Fitting a nanobody to the helices of a Fis-like protein

How can a nanobody cover a patch of nonpolar and aromatic side chains while satisfying the histidines, glutamines and acids around it? That is the problem posed by this helical site on a putative Fis-like DNA-binding protein from Gammaproteobacteria. All structures and binding effects here come from calculation, not experiment.

Target sequence: METSDNSPTDRFDRGPSGQLEKRETHLDPNATHSIPLSAHVKQAIDLYFAQMKDHDVANLYAIVMNEIEKPLLESALRHCGYNQTKAAKALGLSRSTLRKKLEQYGLS

Starting nanobody: QVQLVESGGGLVQAGGSLRLSCAASGSISSIVSTGWYRQAPGKQRELVAAITSFGLIGYADSVKGRFTLSRDNAKNTVYLQMNSLKPEDTAVYYCNVYSYRQYWGQGTQVTVSS

Modelled complex:
């Protein structure tokens, strides 16, 4: 079984000469995942709700935030040489907030 | 051209277990969701389980606690572990990938005898 679903909303640009809009860049033309993170997350969540219909959904905020927040904190710590004061400053968080989040994710 | 290949179906007694796998034969860019649907004779195809590209997993209420979806990105493979199987789980199970388009496998039969 095979189906095709072309999303009509992936081309917002006008102009038939639009080779230089979002599709052509000076970056690697074979790169995948060239859409913005926010757009990708929205697509995935919208599809998730459509798939789930009437099925019970719970704890979505925590699950989604954990998937994004944990790698952000890990990368910031590594970048800052595991100095929590520097990492907190880079993240725009208080030290106490960062410490709480690190404990929550088992990164302390 | 990408193909999804399911395996692991078969006949099992009620209370038993099966593990389905789905492997893609090529690269699919911008995957949004991967999962499993099933269709029993005379019924509409229904969601079993799906996982978003960032790991959010959803299960149909009828399979929660019995089925576990997992993903091995290194092997480009998705698994459905089915435990405590019931005759009501008898269906053709289809692998599904959403990206710019939908991809479906050919289906694998799961039959649960009482």
């Amino acid at each position: 079984m095979e189906t095709s679903d072309n999303s009509p909303t992936d081309r917002f640009d006008r102009g038939p000469s639009g080779q230089l809009e979002k599709r052509e860049t000076h970056l690697d033309p074979n790169a995948t995942h060239s859409i913005p993170l926010s757009a990708h997350v929205k697509q995935a969540i919208d599809l998730y709700f459509a798939q789930m219909k009437d099925h019970d959904v719970a704890n979505l905020y925590a699950i989604v935030m954990n998937e994004i927040e944990k790698p952000l904190l890990e990368s910031a710590l590594r970048h800052c040489g595991y100095n929590q004061t520097k990492a907190a400053k880079a993240l725009g968080l208080s030290r106490s907030t960062l410490r709480k989040k690190l404990e929550q994710y088992g990164l302390s | 051209q990408v193909q999804l290949v399911e395996s692991g179906g078969g006949l099992v007694q009620a209370g038993g277990s099966l593990r389905l796998s789905c492997a893609a034969s090529g690269s699919i860019s911008s995957i949004v969701s991967t999962g499993w649907y099933r269709q029993a004779p005379g019924k509409q195809r229904e969601l079993v389980a799906a996982i978003t590209s960032f790991g959010l997993i959803g299960y149909a209420d009828s399979v929660k606690g019995r089925f576990t979806l997992s993903r091995d990105n290194a092997k480009n493979t998705v698994y459905l572990q089915m435990n405590s199987l019931k005759p009501e789980d008898t269906a053709v199970y289809y692998c599904n990938v959403y990206s710019y388009r939908q991809y479906w496998g050919q289906g694998t039969q799961v039959t649960v005898s009482s």

Numbering runs sequentially along each chain and follows no antibody scheme. Substitutions are always in the binder, and each variant is compared with the parent sequence, the best design so far.

1. Q: What does Ser53→Gln/Tyr59→Val/Arg101→Leu do? A: It is predicted to bind far worse, with no reliable docking. In the parent, CDR2's Ser53 hydrogen-bonds to target His40, Tyr59 grazes target Met52 and His55, and Arg101 has no stable partner. A longer glutamine could misplace that bond, but the three effects cannot be separated.

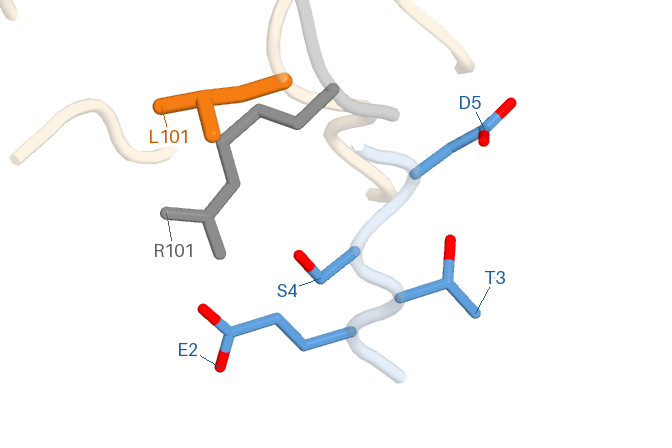
Arg101→Leu overlaid on the parent pose by target Glu2, Thr3, Ser4 and Asp5, with the old side chain gray, the new one orange and target residues blue. Here and below, any dashes link polar atoms that lie close in one sampled model; the discussion ignores those that don't recur across predictions.

2. Q: How does Phe54→Leu fare in CDR2? A: Predicted affinity is essentially unchanged, so the parent stays. Leucine covers the same target residues as the ring: Val41, Ala44, Ile45 and Val64. The pose shifts, bringing binder Leu56 against target Val64 but binder Asp61 near the like-charged target Asp56. This patch apparently accepts nonpolar bulk without needing aromaticity.

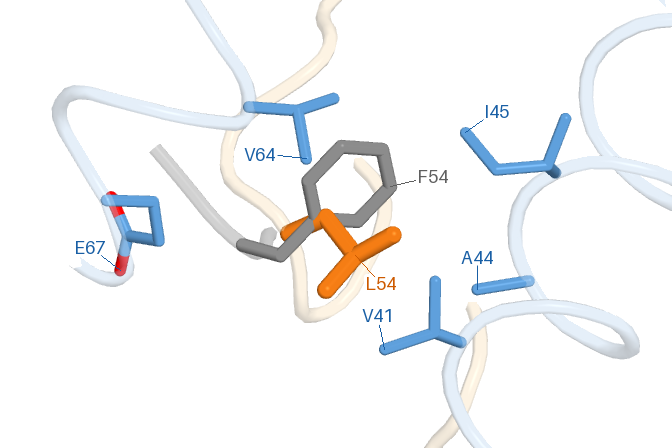
Phe54→Leu with target Val41, Ala44, Ile45, Val64 and Glu67.

3. Q: What follows from Leu56→Ile/Gly58→Asn/Arg101→Gly? A: The variant is far inferior by the score, and its placement is uncertain. The parent's Leu56 rests on target Tyr48, Leu60 and Ile63, while Gly58 skims target Tyr48 and Met52. Branching nearer the backbone at 56 or adding a side chain at 58 might spoil this fit; neither is isolated.

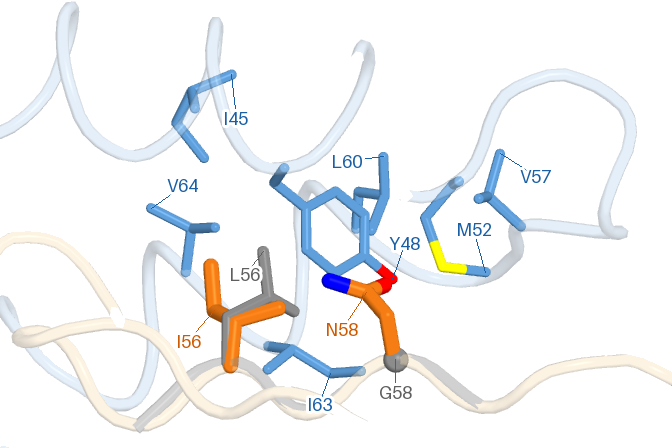
Leu56→Ile/Gly58→Asn overlaid on the parent pose, with target Tyr48, Met52, Leu60 and Ile63.

4. Q: And Val32→Tyr/Ala50→Gln/Arg101→Gln? A: These are predicted to diminish binding greatly, leaving no dependable pose. Val32 in CDR1 normally lies against target Gln43, Ala44 and Leu47, and Ala50 just reaches target Gln51. Both positions gain bulk and polarity, which may be hard to accommodate, though the cause is unresolved.

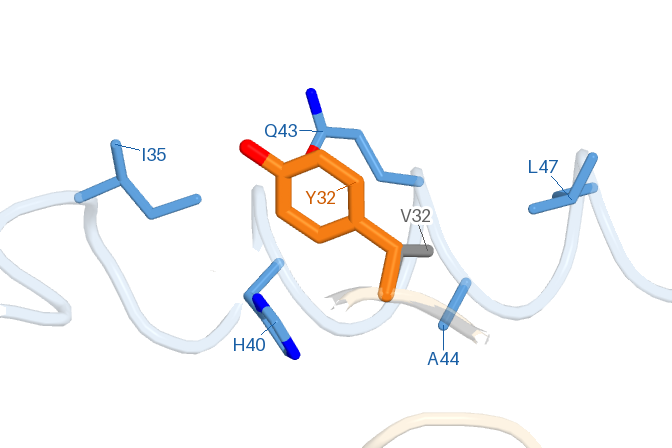
Val32→Tyr overlaid on the parent pose, with target Gln43, Ala44 and Leu47.

5. Q: What does Gly58→Val do alone? A: Predicted affinity is much lower, and no convincing complex forms. Glycine's slight contact with target Tyr48 and Met52 probably understates its role: there may be no room for a side chain, or the backbone may need its flexibility. This offers a possible explanation for variant 3.

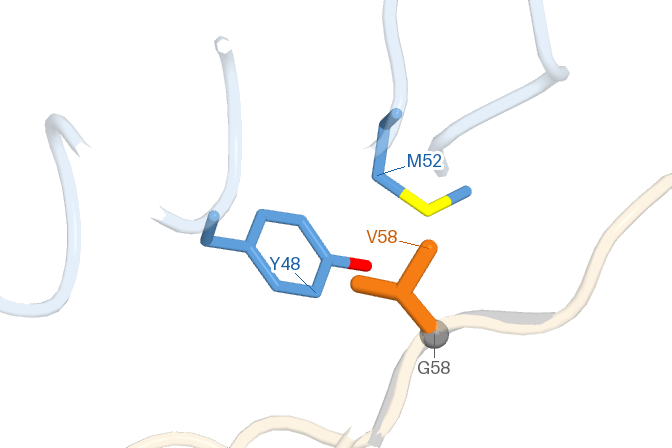
Gly58→Val overlaid on the parent pose, with target Tyr48 and Met52.

6. Q: How does Ile31→Tyr/Val32→Ile/Gln102→Glu compare? A: It is about level by the score and is not kept. In a shifted pose, Ile32 retains target Gln43 and Ala44 but loses target Leu47. Tyr31 and Glu102 give up their predecessors' faint contacts with target His40 and Ser4, respectively, suggesting that these contribute little.

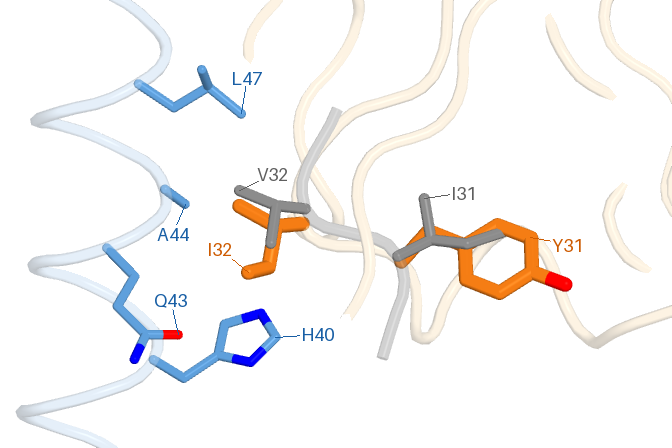
Val32→Ile/Ile31→Tyr with target His40, Gln43, Ala44 and Leu47.

7. Q: What about Ile31→Thr in CDR1? A: It is predicted to bind about as well, and the parent stands. Threonine, like isoleucine, only brushes target His40. The pose moves and binder Ile57 gains a backbone hydrogen bond to target Tyr48, without net benefit. Position 31 seems peripheral.

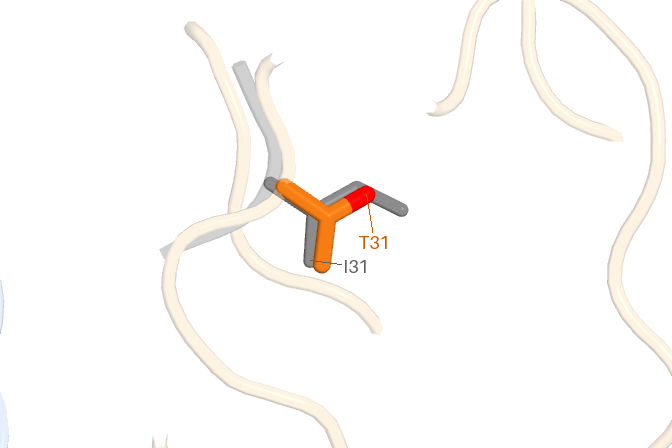
Ile31→Thr, with no target residue near enough to draw.

8. Q: What results from Ile31→His/Ser33→Gln/Ser53→Tyr? A: Predicted affinity falls steeply, with no trustworthy pose. The parent's Ser33 touches target Leu47 and hydrogen-bonds to target Gln51, while Ser53 bonds to target His40. Since position 31 has tolerated change, enlarging these short hydroxyl side chains is the likelier cause, though unproven.

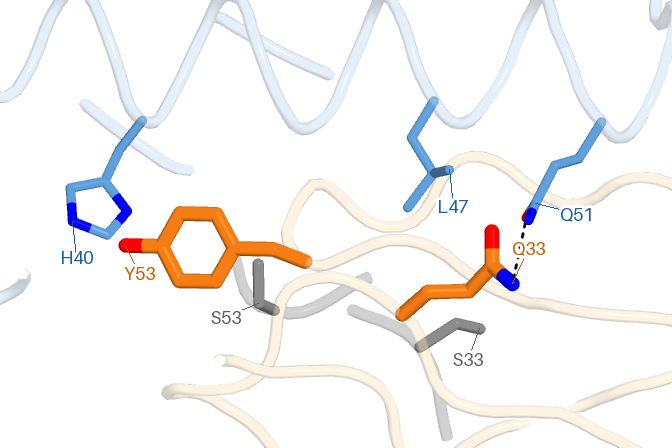
Ser33→Gln/Ser53→Tyr with target His40, Leu47 and Gln51.

9. Q: How does Ala50→Asp/Arg101→His/Gln102→Asn perform? A: It is predicted to bind much worse and cannot be docked with confidence. Ala50 sits near target Gln51, where a carboxylate could be costly to bury. In CDR3, Arg101 has no lasting contact and Gln102 only grazes target Ser4. Any of the three could be responsible.

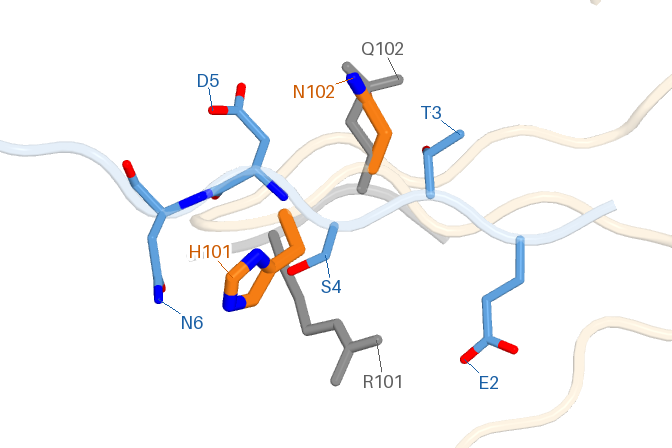
Gln102→Asn/Arg101→His overlaid on the parent pose, with target residues Glu2 through Asn6.

10. Q: What happens with Val32→Arg? A: Predicted binding hardly moves, so the parent remains. Arginine only skims target Gln43, Ala44 and Leu47, where valine sat snugly. As the pose shifts, binder Ser29 meets target Pro29, perhaps compensating, and binder Asp61 approaches target Asp56. Position 32 can evidently tolerate a long, charged side chain.

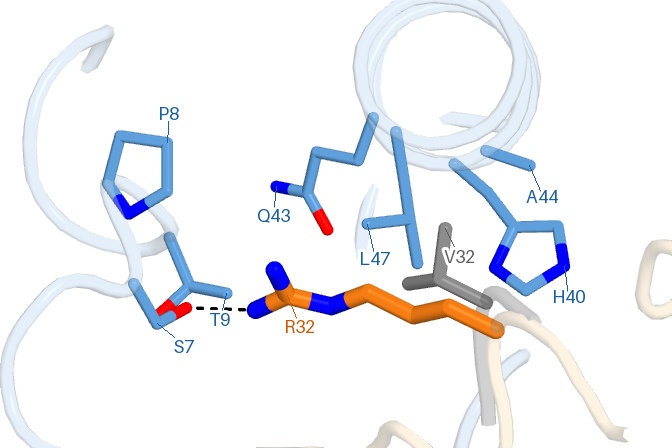
Val32→Arg with target His40, Gln43, Ala44 and Leu47.

11. Q: What does Gln102→Asn do by itself? A: It is predicted to diminish binding sharply, with no credible pose. Glutamine's slight touch on target Ser4 does not explain this, particularly as glutamate was tolerated in variant 6. The result also means variant 9 is no proof against Asp50.

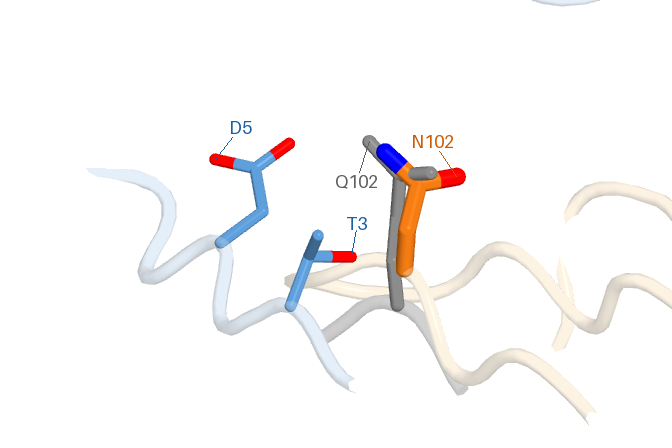
Gln102→Asn overlaid on the parent pose, with target Thr3 and Asp5.

12. Q: What is the effect of Tyr100→Asn in CDR3? A: It is predicted to bind better and becomes the parent sequence. Neither side chain holds a steady contact with the target. The pose shifts, and binder Ser33 loses its packing against target Leu47. The contacts leave the gain unexplained.

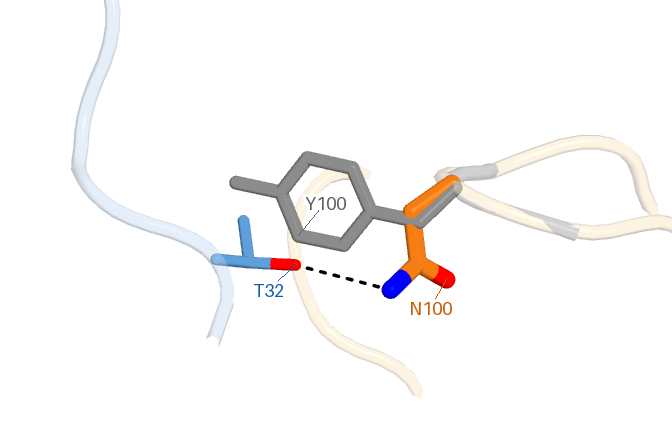
Tyr100→Asn near target Thr32, with the old binder overlaid on the new pose.

13. Q: What comes of Val32→Ile/Ala50→Leu/Thr52→Asn? A: The variant is superior by the score, and all three substitutions carry forward. Leu50 packs against target Tyr48 and Gln51, where alanine scarcely reached the latter. Ile32 keeps valine's three partners, while Asn52 loosens threonine's hold on target Ala44 and Tyr48. In the shifted pose, binder Leu56 gains target Val64 and binder Leu47 loses target Gln51. Leucine filling space beside the tyrosine ring is a plausible reason, but is not tested alone.

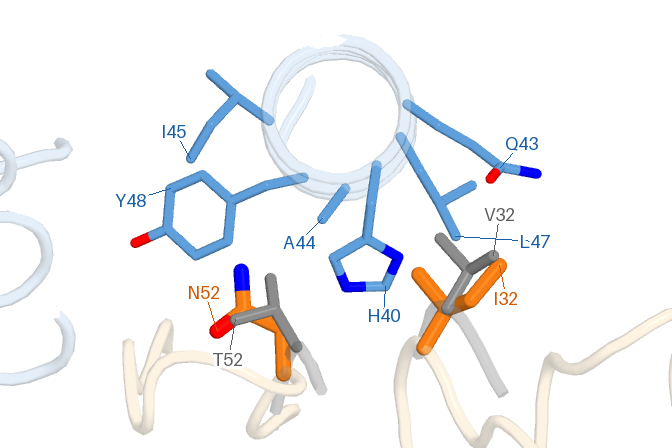
Val32→Ile/Thr52→Asn with target Gln43, Ala44, Leu47 and Tyr48.

14. Q: How does Phe54→Arg fare? A: Predicted affinity is far lower, and the pose is no longer well defined. In this parent, Phe54 covers target Val41, Ala44, Ile45, Val64, Glu67 and Ile68. Arginine might pair with the glutamate, but would put a charge into mostly hydrocarbon surroundings. Together with variant 2, this suggests that position 54 needs to be nonpolar.

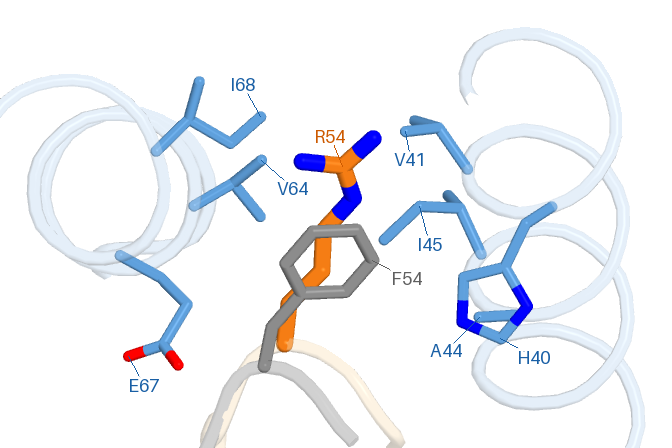
Phe54→Arg overlaid on the parent pose, with target Val41, Ile45, Val64, Glu67 and Ile68.

15. Q: And Leu56→Phe/Gly58→Glu/Asn96→Tyr? A: It is much inferior by the score, lacking a reliable pose. Leu56 now nestles among target Tyr48, Leu60, Ile63 and Val64, and Asn96 lightly touches target Gln51. Larger rings could crowd either spot, but losing Gly58 may suffice, as in variant 5.

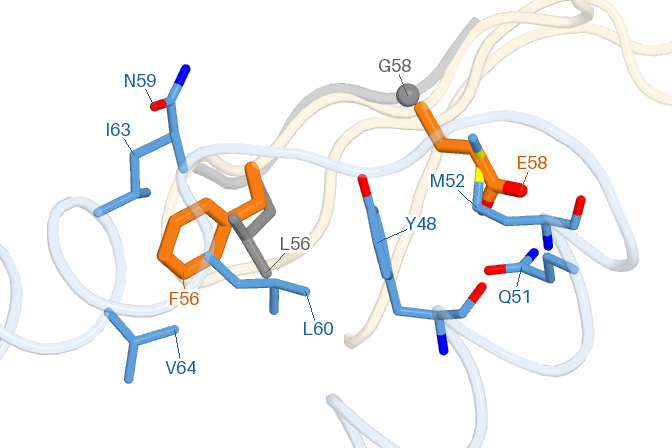
Leu56→Phe/Gly58→Glu overlaid on the parent pose, with target Tyr48, Met52, Leu60, Ile63 and Val64.

16. Q: What does Ser27→Val/Leu56→Ile/Gly58→Phe give? A: It is predicted to bind far worse, with docking unresolved. Ser27 has no steady partner, whereas Leu56 and Gly58 both border target Tyr48. Every replacement of Gly58 has fared badly, and each change at 56 has accompanied one, so Ile56 cannot be judged separately.

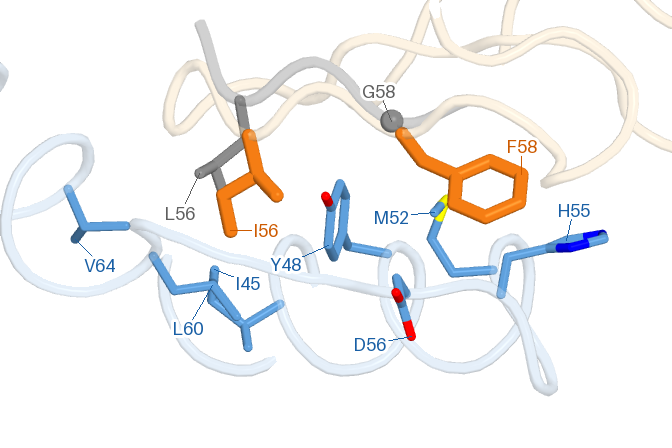
Leu56→Ile/Gly58→Phe overlaid on the parent pose, with target Tyr48, Met52, Leu60 and Val64.

17. Q: What does Phe54→Leu/Ile57→Leu/Asn96→His do? A: It is predicted to boost binding and is kept. Leu54 holds target Val41, Ala44, Ile45 and Val64 but no longer packs against Glu67 or Ile68. Leu57 preserves the backbone hydrogen bond to target Tyr48, and His96, like asparagine, only grazes target Gln51. Binder Tyr37 loses its bond to that glutamine. These contacts do not account for the gain, and Phe54→Leu alone was neutral in an earlier parent.

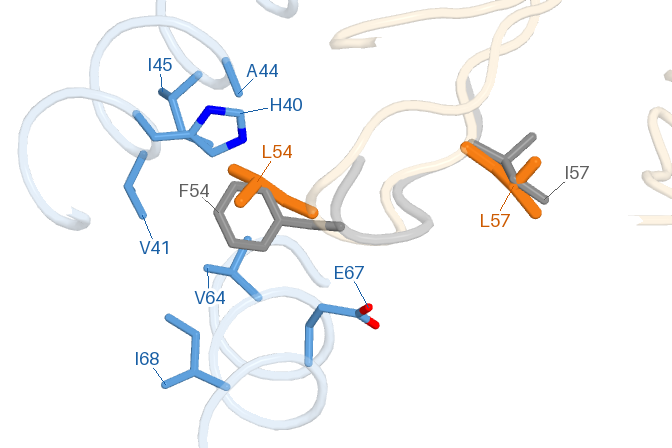
Phe54→Leu/Ile57→Leu with target Val41, Ala44, Ile45 and Val64.

Variant 17 is the best overall, combining Val32→Ile/Ala50→Leu/Thr52→Asn/Phe54→Leu/Ile57→Leu/Asn96→His/Tyr100→Asn. It is predicted to bind far better than the starting nanobody, with moderate confidence in the modelled interface.

Final sequence: QVQLVESGGGLVQAGGSLRLSCAASGSISSIISTGWYRQAPGKQRELVALINSLGLLGYADSVKGRFTLSRDNAKNTVYLQMNSLKPEDTAVYYCHVYSNRQYWGQGTQVTVSS

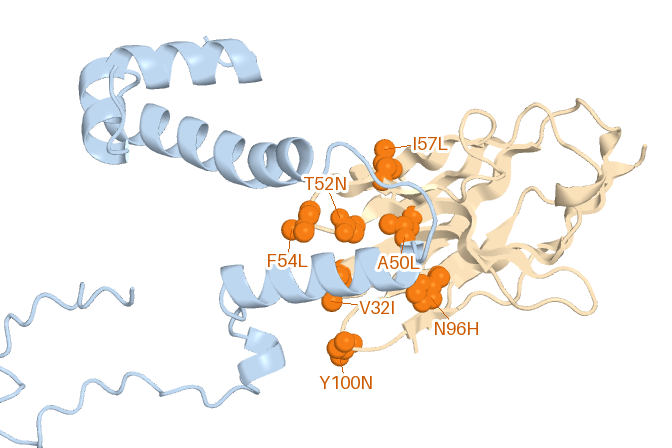
The whole final complex, with the target pale blue, the binder pale orange and side chains differing from the start as orange spheres.

For this target, the predictions favor a nonpolar CDR2 surface: leucine or phenylalanine at 54 over target Val41, Ala44, Ile45 and Val64; Leu56 against target Tyr48, Leu60, Ile63 and Val64; and Leu50 beside target Tyr48 and Gln51. Binder Ile32 and Tyr98 cover target Leu47, although position 32 is fairly tolerant.

Polar contacts frame this core in the best model. The short serines at 33 and 53 bond to target Gln51 and His40, and the backbone at 57 bonds to target Tyr48. In the framework, binder Leu47 meets target Met52, while Ala60 and Asp61 engage the target loop at His55, with Asp61 also bonding to the backbone of target Asp56.

The predictions favor keeping Gly58 and Asn100 and avoiding arginine at 54, asparagine at 102 and, less certainly, bulky replacements for the two serines.